# An antibody Fv on a helix-turn-helix regulator, one substitution at a time

The target is a helix-turn-helix transcriptional regulator from Eubacteriales, a member of a family best known for binding DNA. The binder is an antibody Fv, a heavy and a light variable domain.

Target sequence: MISYKPLWKLLIDHNMTKTDLQRAIKCSSNTIGKMTRGETISMKNLIEICELFNCQLSDIAIIENDKKIIEND

Starting design, heavy then light: VH: QVQLVESGGGVVQPGRSLRLSCAASGFTFSSYRMHWVRQAPGKGLEWVALIYAISGSTYYSDSVKGRFTISRDNSKNTLYLQLKSLRPDDTAVYYCVGQLQFYPGILIVHWGQGTLVTVSS VL: DIQMTQSPSSLSASIGDRVTITCRASRHIRKGLNWYQHKPGRAPKLLIYEASKLQAGVPSRFSGSGSGTDFTFTISSLQPEDFATYYCQQDDLPPDAFGGGTKVDIK

A model of the two together, with the target as the first chain:
């Protein structure tokens, strides 16, 4: 599972909306939608975001562990 | 020796075009975010444009957007600025600037010596 | 484009004085603010980055503080070599911007 919560917090810190991000990196609304749904996006888009914010990939997305699902089964 | 050497400046008439070049040596050019910064006579520094190292994304100040184009050729270690539809208020010394942000919290910046562009009749 | 309002535009001070220069951003830029020293005939020199971090080789009499929209640059004890023009510069998000500059003259 991919979580973009670090990115959403970064947008809040910059007083940016998701639409502002879309304009800044010149990506499609589908790309924003994928991130909202926790889906994969291109490495190019990830690099554009990292360069824009002067950060690393781990600062915008994390891989969430499925331990909670397994433990509940 | 880190060097950034601008060239291509000169005197041109309003409405004409000019292409600036910046030759880089002594550092890994392809890893650097590159900028153009200018200073008009008797004025302060004005940021003009940037191009990112990896994505190649470009951004421009409102004063030049639509008229200037920043580009780079990593195989030649060269940064370019194409100046079109030049106006007298584009008269300035144009500096090539390289920026590398080391994570965490280290910034390396290199400046060229500048090249003069004069736009007059 | 973001506006960087730097003040004062010029000042005169004596050797040994504390000099304070301010910079205000028209939007929140977190700590993405740098301070440059510029002397005629030379390339601008980076003194402070990330609002408060001293660049290697820069004397400790130079300091910076602030976050968000309001930033301060201080020279704790002005030296003869410090007369120059000083610029703030935001590099949080493009487009980048410089302040209008502060010319520091020694009385």
């Amino acid at each position: 599972m991919i979580s973009y919560k670090p990115l959403w917090k970064l947008l809040i810190d910059h007083n940016m909306t998701k639409t502002d991000l879309q304009r800044a990196i010149k990506c499609s609304s589908n790309t924003i939608g994928k991130m909202t749904r926790g889906e994969t996006i291109s490495m190019k888009n990830l690099i554009e975001i990292c360069e824009l914010f002067n950060c690393q990939l781990s600062d915008i997305a994390i891989i969430e562990n499925d331990k909670k699902i397994i433990e509940n089964d | 020796q880190v060097q950034l050497v601008e060239s291509g400046g000169g005197v041109v008439q309003p409405g004409r075009s000019l292409r600036l070049s910046c030759a880089a040596s002594g550092f890994t050019f392809s890893s650097y975010r590159m900028h153009w910064v200018r200073q008009a006579p008797g004025k302060g520094l004005e940021w003009v444009a940037l191009i990112y190292a990896i994505s190649g994304s470009t951004y421009y100040s409102d004063s030049v957007k639509g008229r200037f184009t920043i580009s780079r050729d990593n195989s030649k270690n060269t940064l370019y600025l194409q100046l079109k539809s030049l106006r007298p208020d584009d008269t300035a010394v144009y500096y090539c600037v390289g920026q590398l942000q080391f994570y965490p919290g280290i910034l390396i910046v290199h400046w060229g010596q500048g090249t003069l562009v004069t736009v007059s009749s | 484009d973001i506006q960087m309002t730097q003040s004062p535009s010029s000042l005169s001070a004596s050797i040994g004085d504390r000099v304070t220069i301010t910079c205000r951003a028209s939007r929140h830029i977190r700590k993405g603010l740098n301070w440059y020293q510029h002397k005629p005939g030379r390339a601008p020199k980076l003194l402070i980055y990330e609002a408060s971090k001293l660049q290697a080789g820069v004397p400790s009499r130079f300091s910076g503080s602030g976050s968000g929209t309001d930033f301060t640059f201080t020279i704790s004890s002005l030296q003869p070599e410090d007369f120059a023009t000083y610029y703030c510069q935001q590099d949080d998000l493009p487009p980048d911007a410089f302040g209008g500059g502060t010319k520091v003259d020694i009385k």

Residues are numbered sequentially along each chain. Binder residues are always marked heavy or light; unmarked residues belong to the target.

The starting design sits over the helical stretch from I47 to F53, the loop that follows it (N54 to Q56), and the nearby D13, H14 and A24. The heavy chain covers mainly I47, E51 and the loop, while the light chain reaches H14, L52 and F53. The structures are modelled, and the effect of each substitution is inferred from how well a computed structure's interface rates; nothing here is measured.

Each design is compared with the current lead, which at first is the starting design.

## Heavy Y103F

Q: Heavy Y103, in CDR-H3, rests against C55 and Q56. Phenylalanine keeps the ring and drops the hydroxyl. Choose one label for heavy Y103F: beneficial, detrimental or neutral.

A: Neutral, by prediction, so the current lead stays. Heavy F103 has no lasting contact with the target, while heavy Y59 now packs against A24. The lost contact with C55 and Q56 probably contributes little.

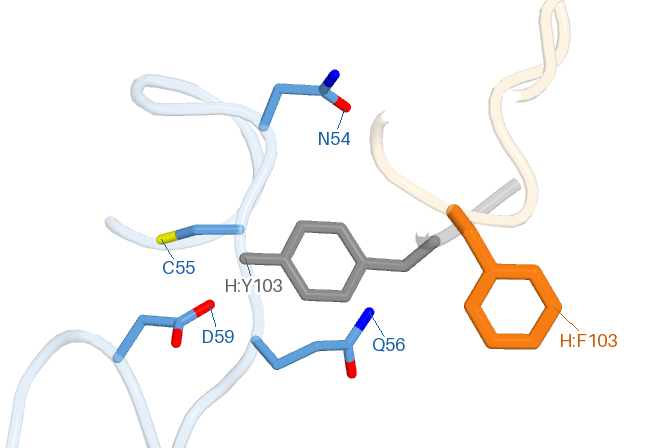
Close-up of heavy Y103F, old side chain gray, new one orange, with target residues N54, C55, Q56 and D59 in blue. Only one of the repeated predictions is pictured each time, with dashes for its possible hydrogen bonds; some don't hold up in repeat predictions, and the text doesn't count them.

## Heavy S55K

Q: Heavy S55, in CDR-H2, hydrogen-bonds to E51 through both its backbone and its side chain. Lysine is longer and positively charged. How would heavy S55K change the interaction with the target?

A: It is predicted to weaken it, and the lead is unchanged. Heavy K55 trades E51 for a new set of neighbors: I25, K26, K44, N45 and E48. The contacts are numerous, but they place a positive charge near two target lysines, a likely reason for the loss.

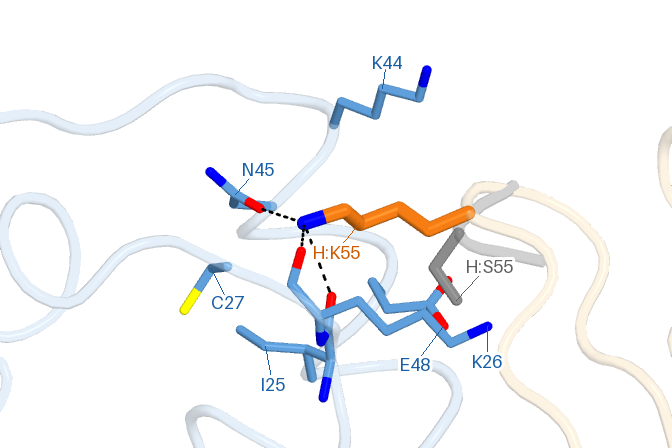
Close-up of heavy S55K, the old binder laid onto the new pose, with target residues I25, K26, C27, K44, N45 and E48.

## Heavy I54Y

Q: Heavy I54, in CDR-H2, lies against I47, and its backbone hydrogen-bonds to E51. Tyrosine is larger and aromatic. True or false: relative to the current lead, heavy I54Y would favor binding to the target.

A: False; predicted binding is essentially unaffected, and the lead stays. Heavy Y54 keeps the backbone hydrogen bond and packs against E51 instead of I47. Its large ring can probably make up for the lost isoleucine contact.

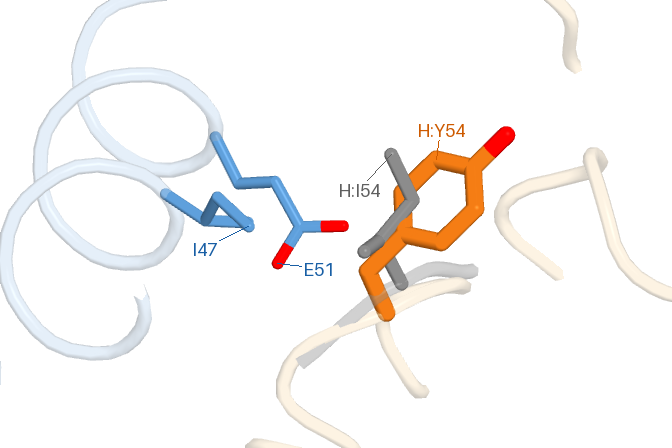
Close-up of heavy I54Y with target residues I47 and E51.

## Heavy R33D

Q: Heavy R33, in CDR-H1, hydrogen-bonds to N54. Aspartate is shorter and reverses the charge. Does the binder bind the target better with heavy R33D?

A: No, worse, according to the model, and the lead is kept. The model cannot settle on a reliable placement, so there are no new contacts to read. A negative charge near the acidic E51 is probably unwelcome.

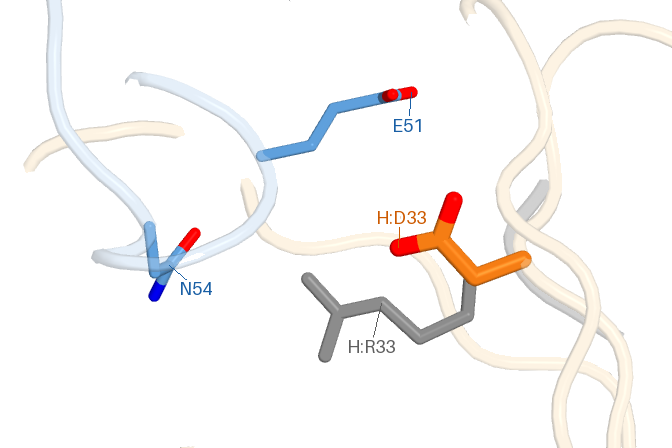
Close-up of heavy R33D with target residues E51 and N54.

## Light H28N

Q: Light H28, in CDR-L1, only grazes D13. Asparagine is smaller but still polar. Will light H28N let the binder engage the target more strongly?

A: No, about as strongly, as far as the prediction can tell; the lead stays. Light N28 makes only a glancing contact with N15. Elsewhere, heavy S57 gains a hydrogen bond to E48 and heavy Y59 packs against A24, while light D92 loses its hydrogen bond to H14. A side chain at the edge of the interface probably has little to lose.

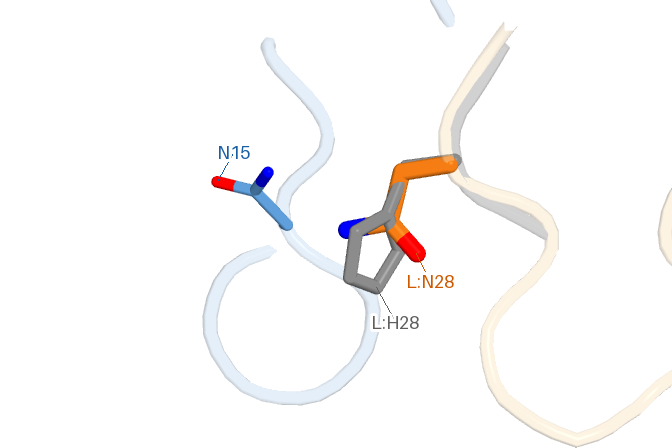
Close-up of light H28N, the old binder laid onto the new pose, with target residue N15.

## Light L93V

Q: Light L93, in CDR-L3, nestles among H14, L52 and F53. Valine is also greasy, but smaller. Which direction does binding move with light L93V?

A: Downward, by prediction, so the lead holds. The variant has no dependable modelled pose. Valine is probably too small to fill the space leucine occupies among those three residues.

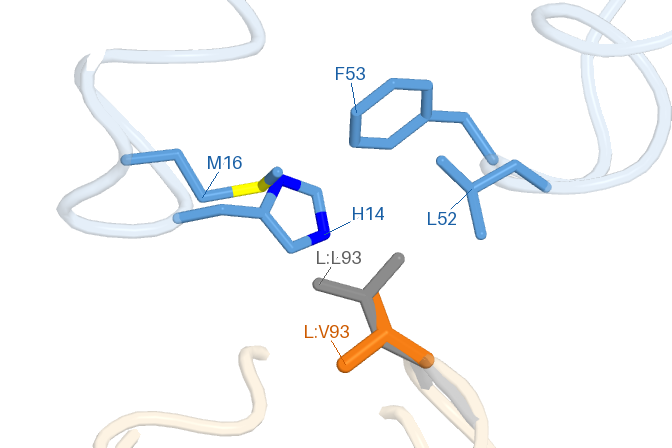
Close-up of light L93V, the variant laid onto the earlier design's pose, with target residues H14, M16, L52 and F53.

## Light P94W

Q: Light P94, in CDR-L3, sits against L52. Tryptophan is far bulkier. Choose one label for light P94W: beneficial, detrimental or neutral.

A: Detrimental, and by a large predicted margin; the lead is unchanged. Again the model finds no trustworthy placement. The likely problem is size: this spot beside L52 may not have room for such a large side chain.

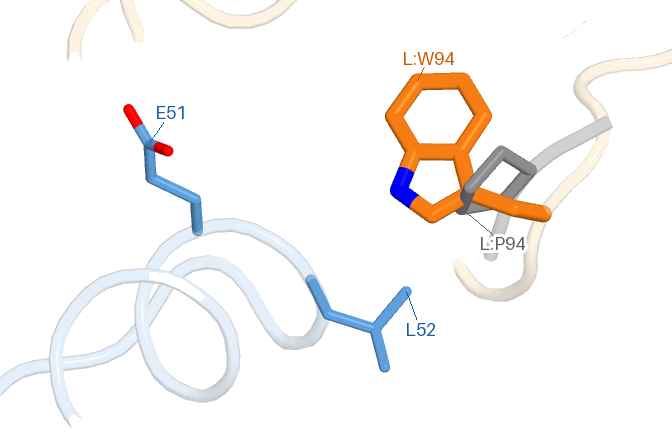
Close-up of light P94W, the variant laid onto the earlier design's pose, with target residues E51 and L52.

## Heavy I54R

Q: Back to heavy I54, which lies against I47 and hydrogen-bonds to E51 through its backbone. Arginine is long and positively charged. How would heavy I54R change the interaction with the target?

A: It is predicted to weaken it greatly, and the lead stays. No pose is reliable enough to show contacts. Tyrosine is tolerated here, so length alone is an unlikely culprit; a charge facing the greasy I47 is a better guess.

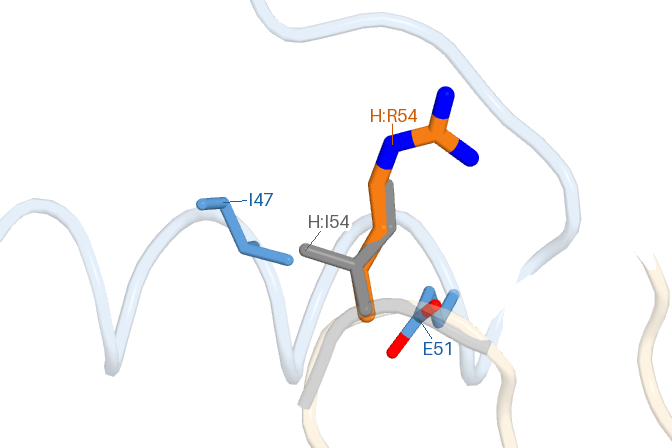
Close-up of heavy I54R, the variant laid onto the earlier design's pose, with target residues I47 and E51.

## Light D92N

Q: Light D92, in CDR-L3, hydrogen-bonds to H14. Asparagine has a similar size but no charge. True or false: relative to the current lead, light D92N would favor binding to the target.

A: True, by prediction, and this design becomes the current lead. Yet light N92 only brushes H14 and L52, and the hydrogen bond is gone, so the contacts don't explain the gain. Perhaps a neutral side chain is simply less costly to bury here than a charged one.

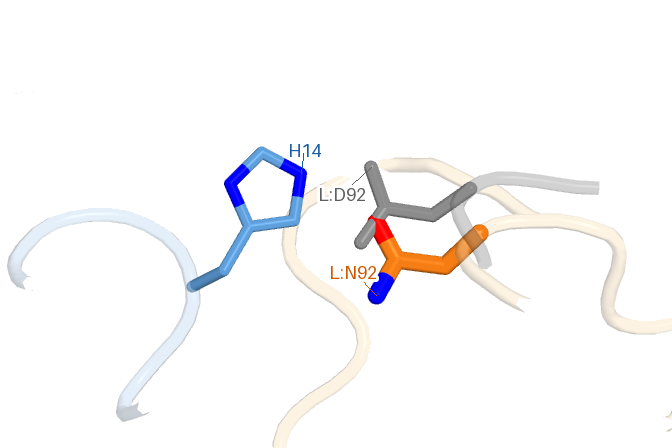
Close-up of light D92N with target residue H14.

## Heavy Y59W

Q: In the current lead, which carries light N92, heavy Y59 in CDR-H2 packs against A24 and its side chain hydrogen-bonds to that residue's backbone. Tryptophan is a larger aromatic. Does the binder bind the target better with heavy Y59W?

A: Yes, better, the model says, and the lead now carries both substitutions. Heavy W59 still packs against A24 but gives up the hydrogen bond. Heavy R33 gains one to the backbone of E51, and heavy S57 gains one to E48. The broader aromatic surface probably helps.

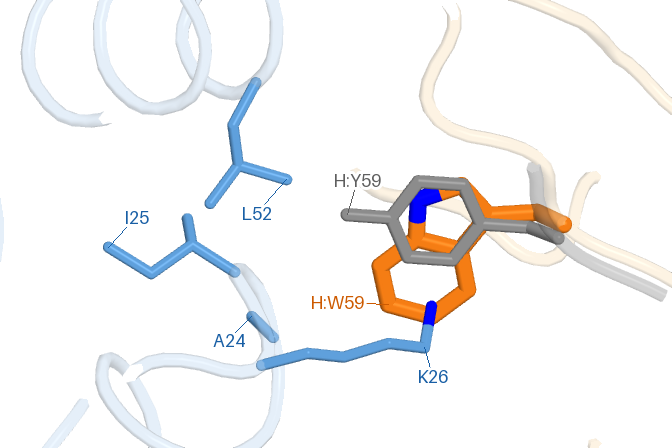
Close-up of heavy Y59W with target residues A24, I25, K26 and L52.

## Heavy W59L

Q: The same position again: heavy W59 packs against A24. Leucine is greasy but smaller, with no ring. Will heavy W59L let the binder engage the target more strongly?

A: No, far less strongly, by prediction; heavy W59 stays in the lead. Heavy L59 packs against K26 instead. Heavy S55 loses its packing on E48, and light L93 loses H14 and F53. A new salt bridge between light R27 and D20 does not compensate. The position seems to need an aromatic ring, not just any greasy side chain.

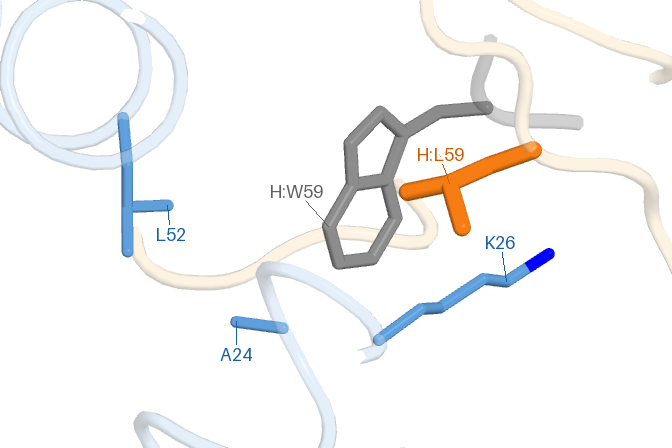
Close-up of heavy W59L with target residues A24, K26 and L52.

## Heavy I54L

Q: Heavy I54 still lies against I47, with its backbone hydrogen-bonded to E51. Leucine has the same size and greasy character in a different shape. Which direction does binding move with heavy I54L?

A: Nowhere; the prediction stays flat, and so does the lead. Heavy L54 keeps both contacts, though heavy S57 loses its hydrogen bond to E48. Similar size and polarity probably explain the similar result.

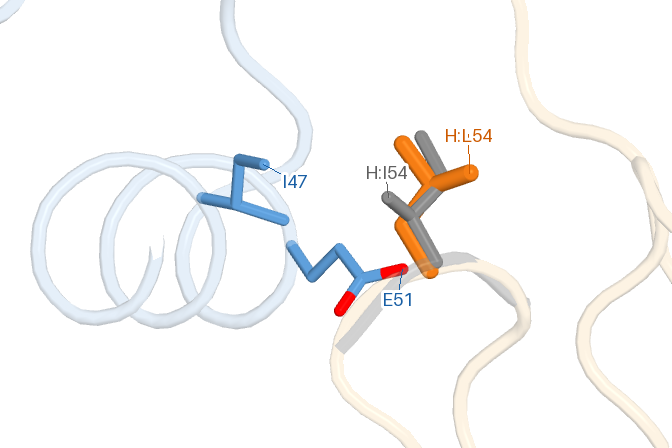
Close-up of heavy I54L with target residues I47 and E51.

## Heavy Y52R

Q: Heavy Y52, in CDR-H2, packs against E51. Arginine swaps the ring for a positive charge, facing an acidic residue. Choose one label for heavy Y52R: beneficial, detrimental or neutral.

A: Detrimental, with a large predicted drop; the lead is unchanged. The modelled placement is too uncertain to read contacts from. Opposite charges alone evidently don't rescue the design, and the loss of the aromatic ring is the likely cause.

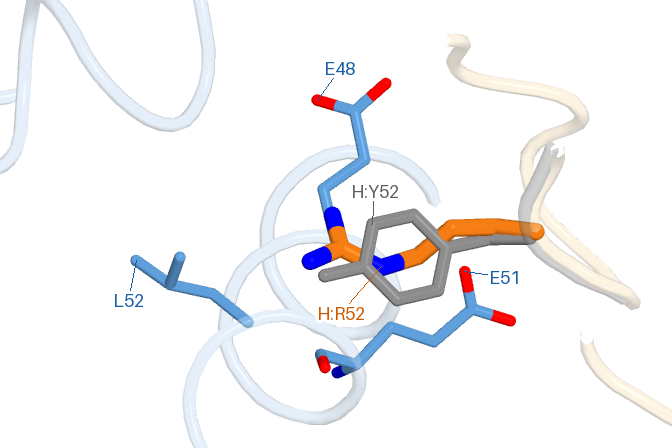
Close-up of heavy Y52R with target residues E48, E51 and L52.

## Heavy P104R

Q: Heavy P104, in CDR-H3, has no lasting contact with the target. Arginine adds length and charge. How would heavy P104R change the interaction with the target?

A: It likely wouldn't change it, by prediction, and the lead stays. Heavy R104 has no steady contact either. Nearby, heavy Y103 packs against C55 and hydrogen-bonds to D59, while heavy R33 loses its hydrogen bond to the backbone of E51. A side chain clear of the target probably has little direct influence.

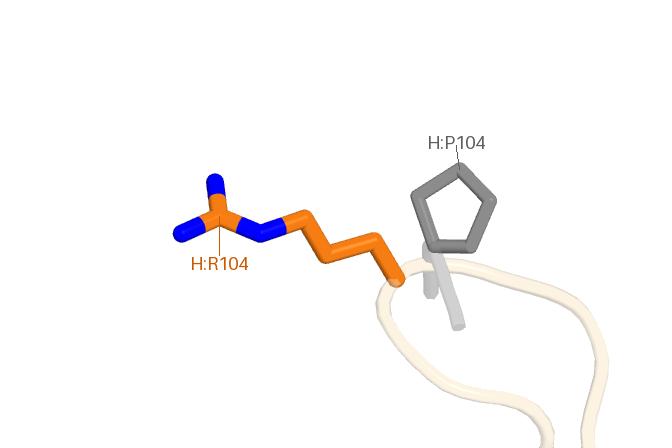
Close-up of heavy P104R; no target residue is close enough to be drawn.

## Light D91G

Q: Light D91, in CDR-L3, makes no steady contact with the target. Glycine removes both the side chain and its charge. True or false: relative to the current lead, light D91G would favor binding to the target.

A: True, by prediction, and this substitution joins the lead. Light G91 touches nothing itself, so any benefit is indirect. Heavy S55 now hydrogen-bonds to E48, heavy Q101 hydrogen-bonds to E51, and heavy F102 reaches C50. In exchange, heavy S55 and heavy Q101 lose packing on E48 and N54, and heavy T58 loses a backbone hydrogen bond to K26. The contacts do not show why glycine causes this shift.

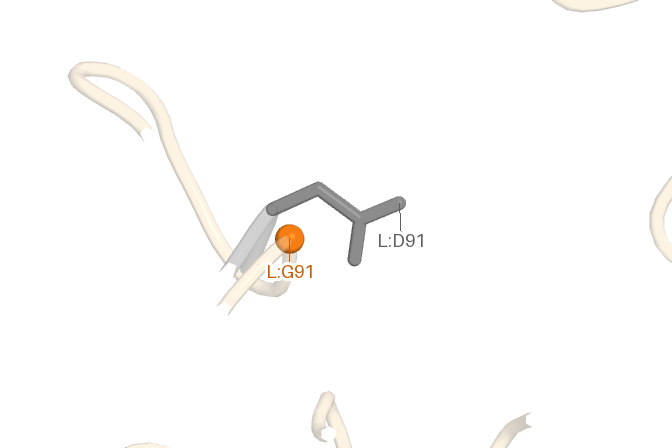
Close-up of light D91G; no target residue is close enough to be drawn.

## Heavy F102Y

Q: In the current lead, heavy F102 in CDR-H3 packs among C50, E51, N54 and C55, and its backbone hydrogen-bonds to N54. Tyrosine adds one hydroxyl. Does the binder bind the target better with heavy F102Y?

A: No, worse, by prediction, and heavy F102 is kept. Heavy Y102 loses all its steady contacts. Hydrogen bonds from heavy S55 to E48, heavy Q101 to E51 and light R30 to H14 also vanish, while light P94 gains packing on L52. The added polar group probably suits this packed spot poorly.

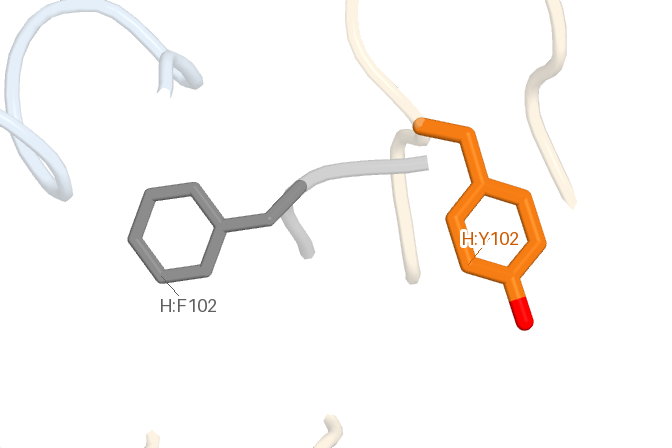
Close-up of heavy F102Y, the old binder laid onto the new pose; no target residue is close enough to be drawn.

## Light H28S

Q: Light H28 now makes only a glancing contact with N15. Serine is smaller still. Will light H28S let the binder engage the target more strongly?

A: No, about as strongly, by prediction, and the lead stands. Light S28 has no steady contact, though light P94 now packs against L52. As with asparagine, little is probably at stake at this edge position.

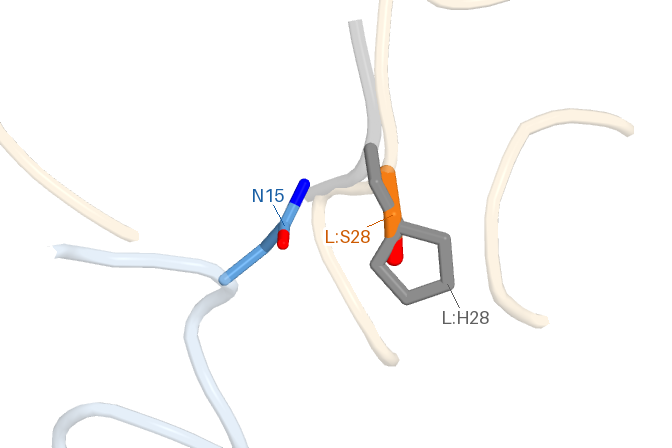
Close-up of light H28S with target residue N15.

## The overall best design

The best design carries light D92N, heavy Y59W and light D91G, and is predicted to bind far better than the starting design. Whether it truly binds is unknown.

Final design, heavy then light: VH: QVQLVESGGGVVQPGRSLRLSCAASGFTFSSYRMHWVRQAPGKGLEWVALIYAISGSTWYSDSVKGRFTISRDNSKNTLYLQLKSLRPDDTAVYYCVGQLQFYPGILIVHWGQGTLVTVSS VL: DIQMTQSPSSLSASIGDRVTITCRASRHIRKGLNWYQHKPGRAPKLLIYEASKLQAGVPSRFSGSGSGTDFTFTISSLQPEDFATYYCQQGNLPPDAFGGGTKVDIK

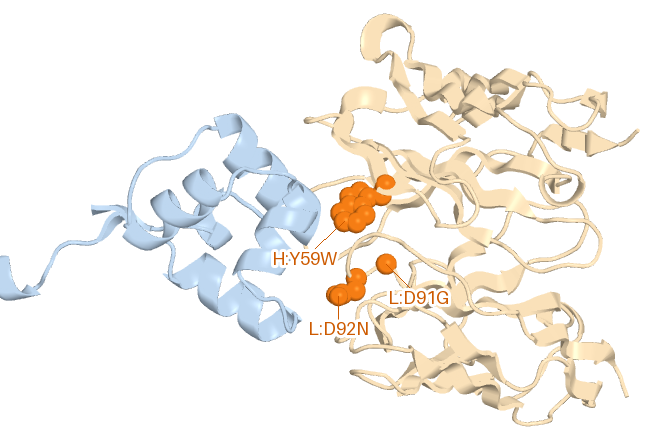
The whole final complex, target pale blue and binder pale orange, with the side chains that differ from the start as orange spheres.

## What this target wants from a binder

The predictions favor a heavy chain that grips the I47 to C55 region with greasy and aromatic side chains. Heavy 54 needs an uncharged, fairly large side chain: isoleucine, leucine and tyrosine rate alike, and arginine fails badly. Heavy 59 favors an aromatic beside A24, tryptophan over tyrosine, with leucine a poor substitute. Heavy 52 does well with tyrosine against E51 and badly with arginine. Heavy 102 favors phenylalanine over tyrosine.

Around E48 and E51, the predictions favor a small, polar serine at heavy 55 over lysine, and arginine at heavy 33 over aspartate.

On the light chain, position 93 favors leucine over the smaller valine, and position 94 favors proline over bulky tryptophan. Losing a negative charge helps at both 91 and 92, though the contacts don't explain why. Light 28 and heavy 103 and 104 tolerate the few changes tried, so they seem less promising places to seek gains. Most positions saw only one or two alternatives, so these are leanings, not rules.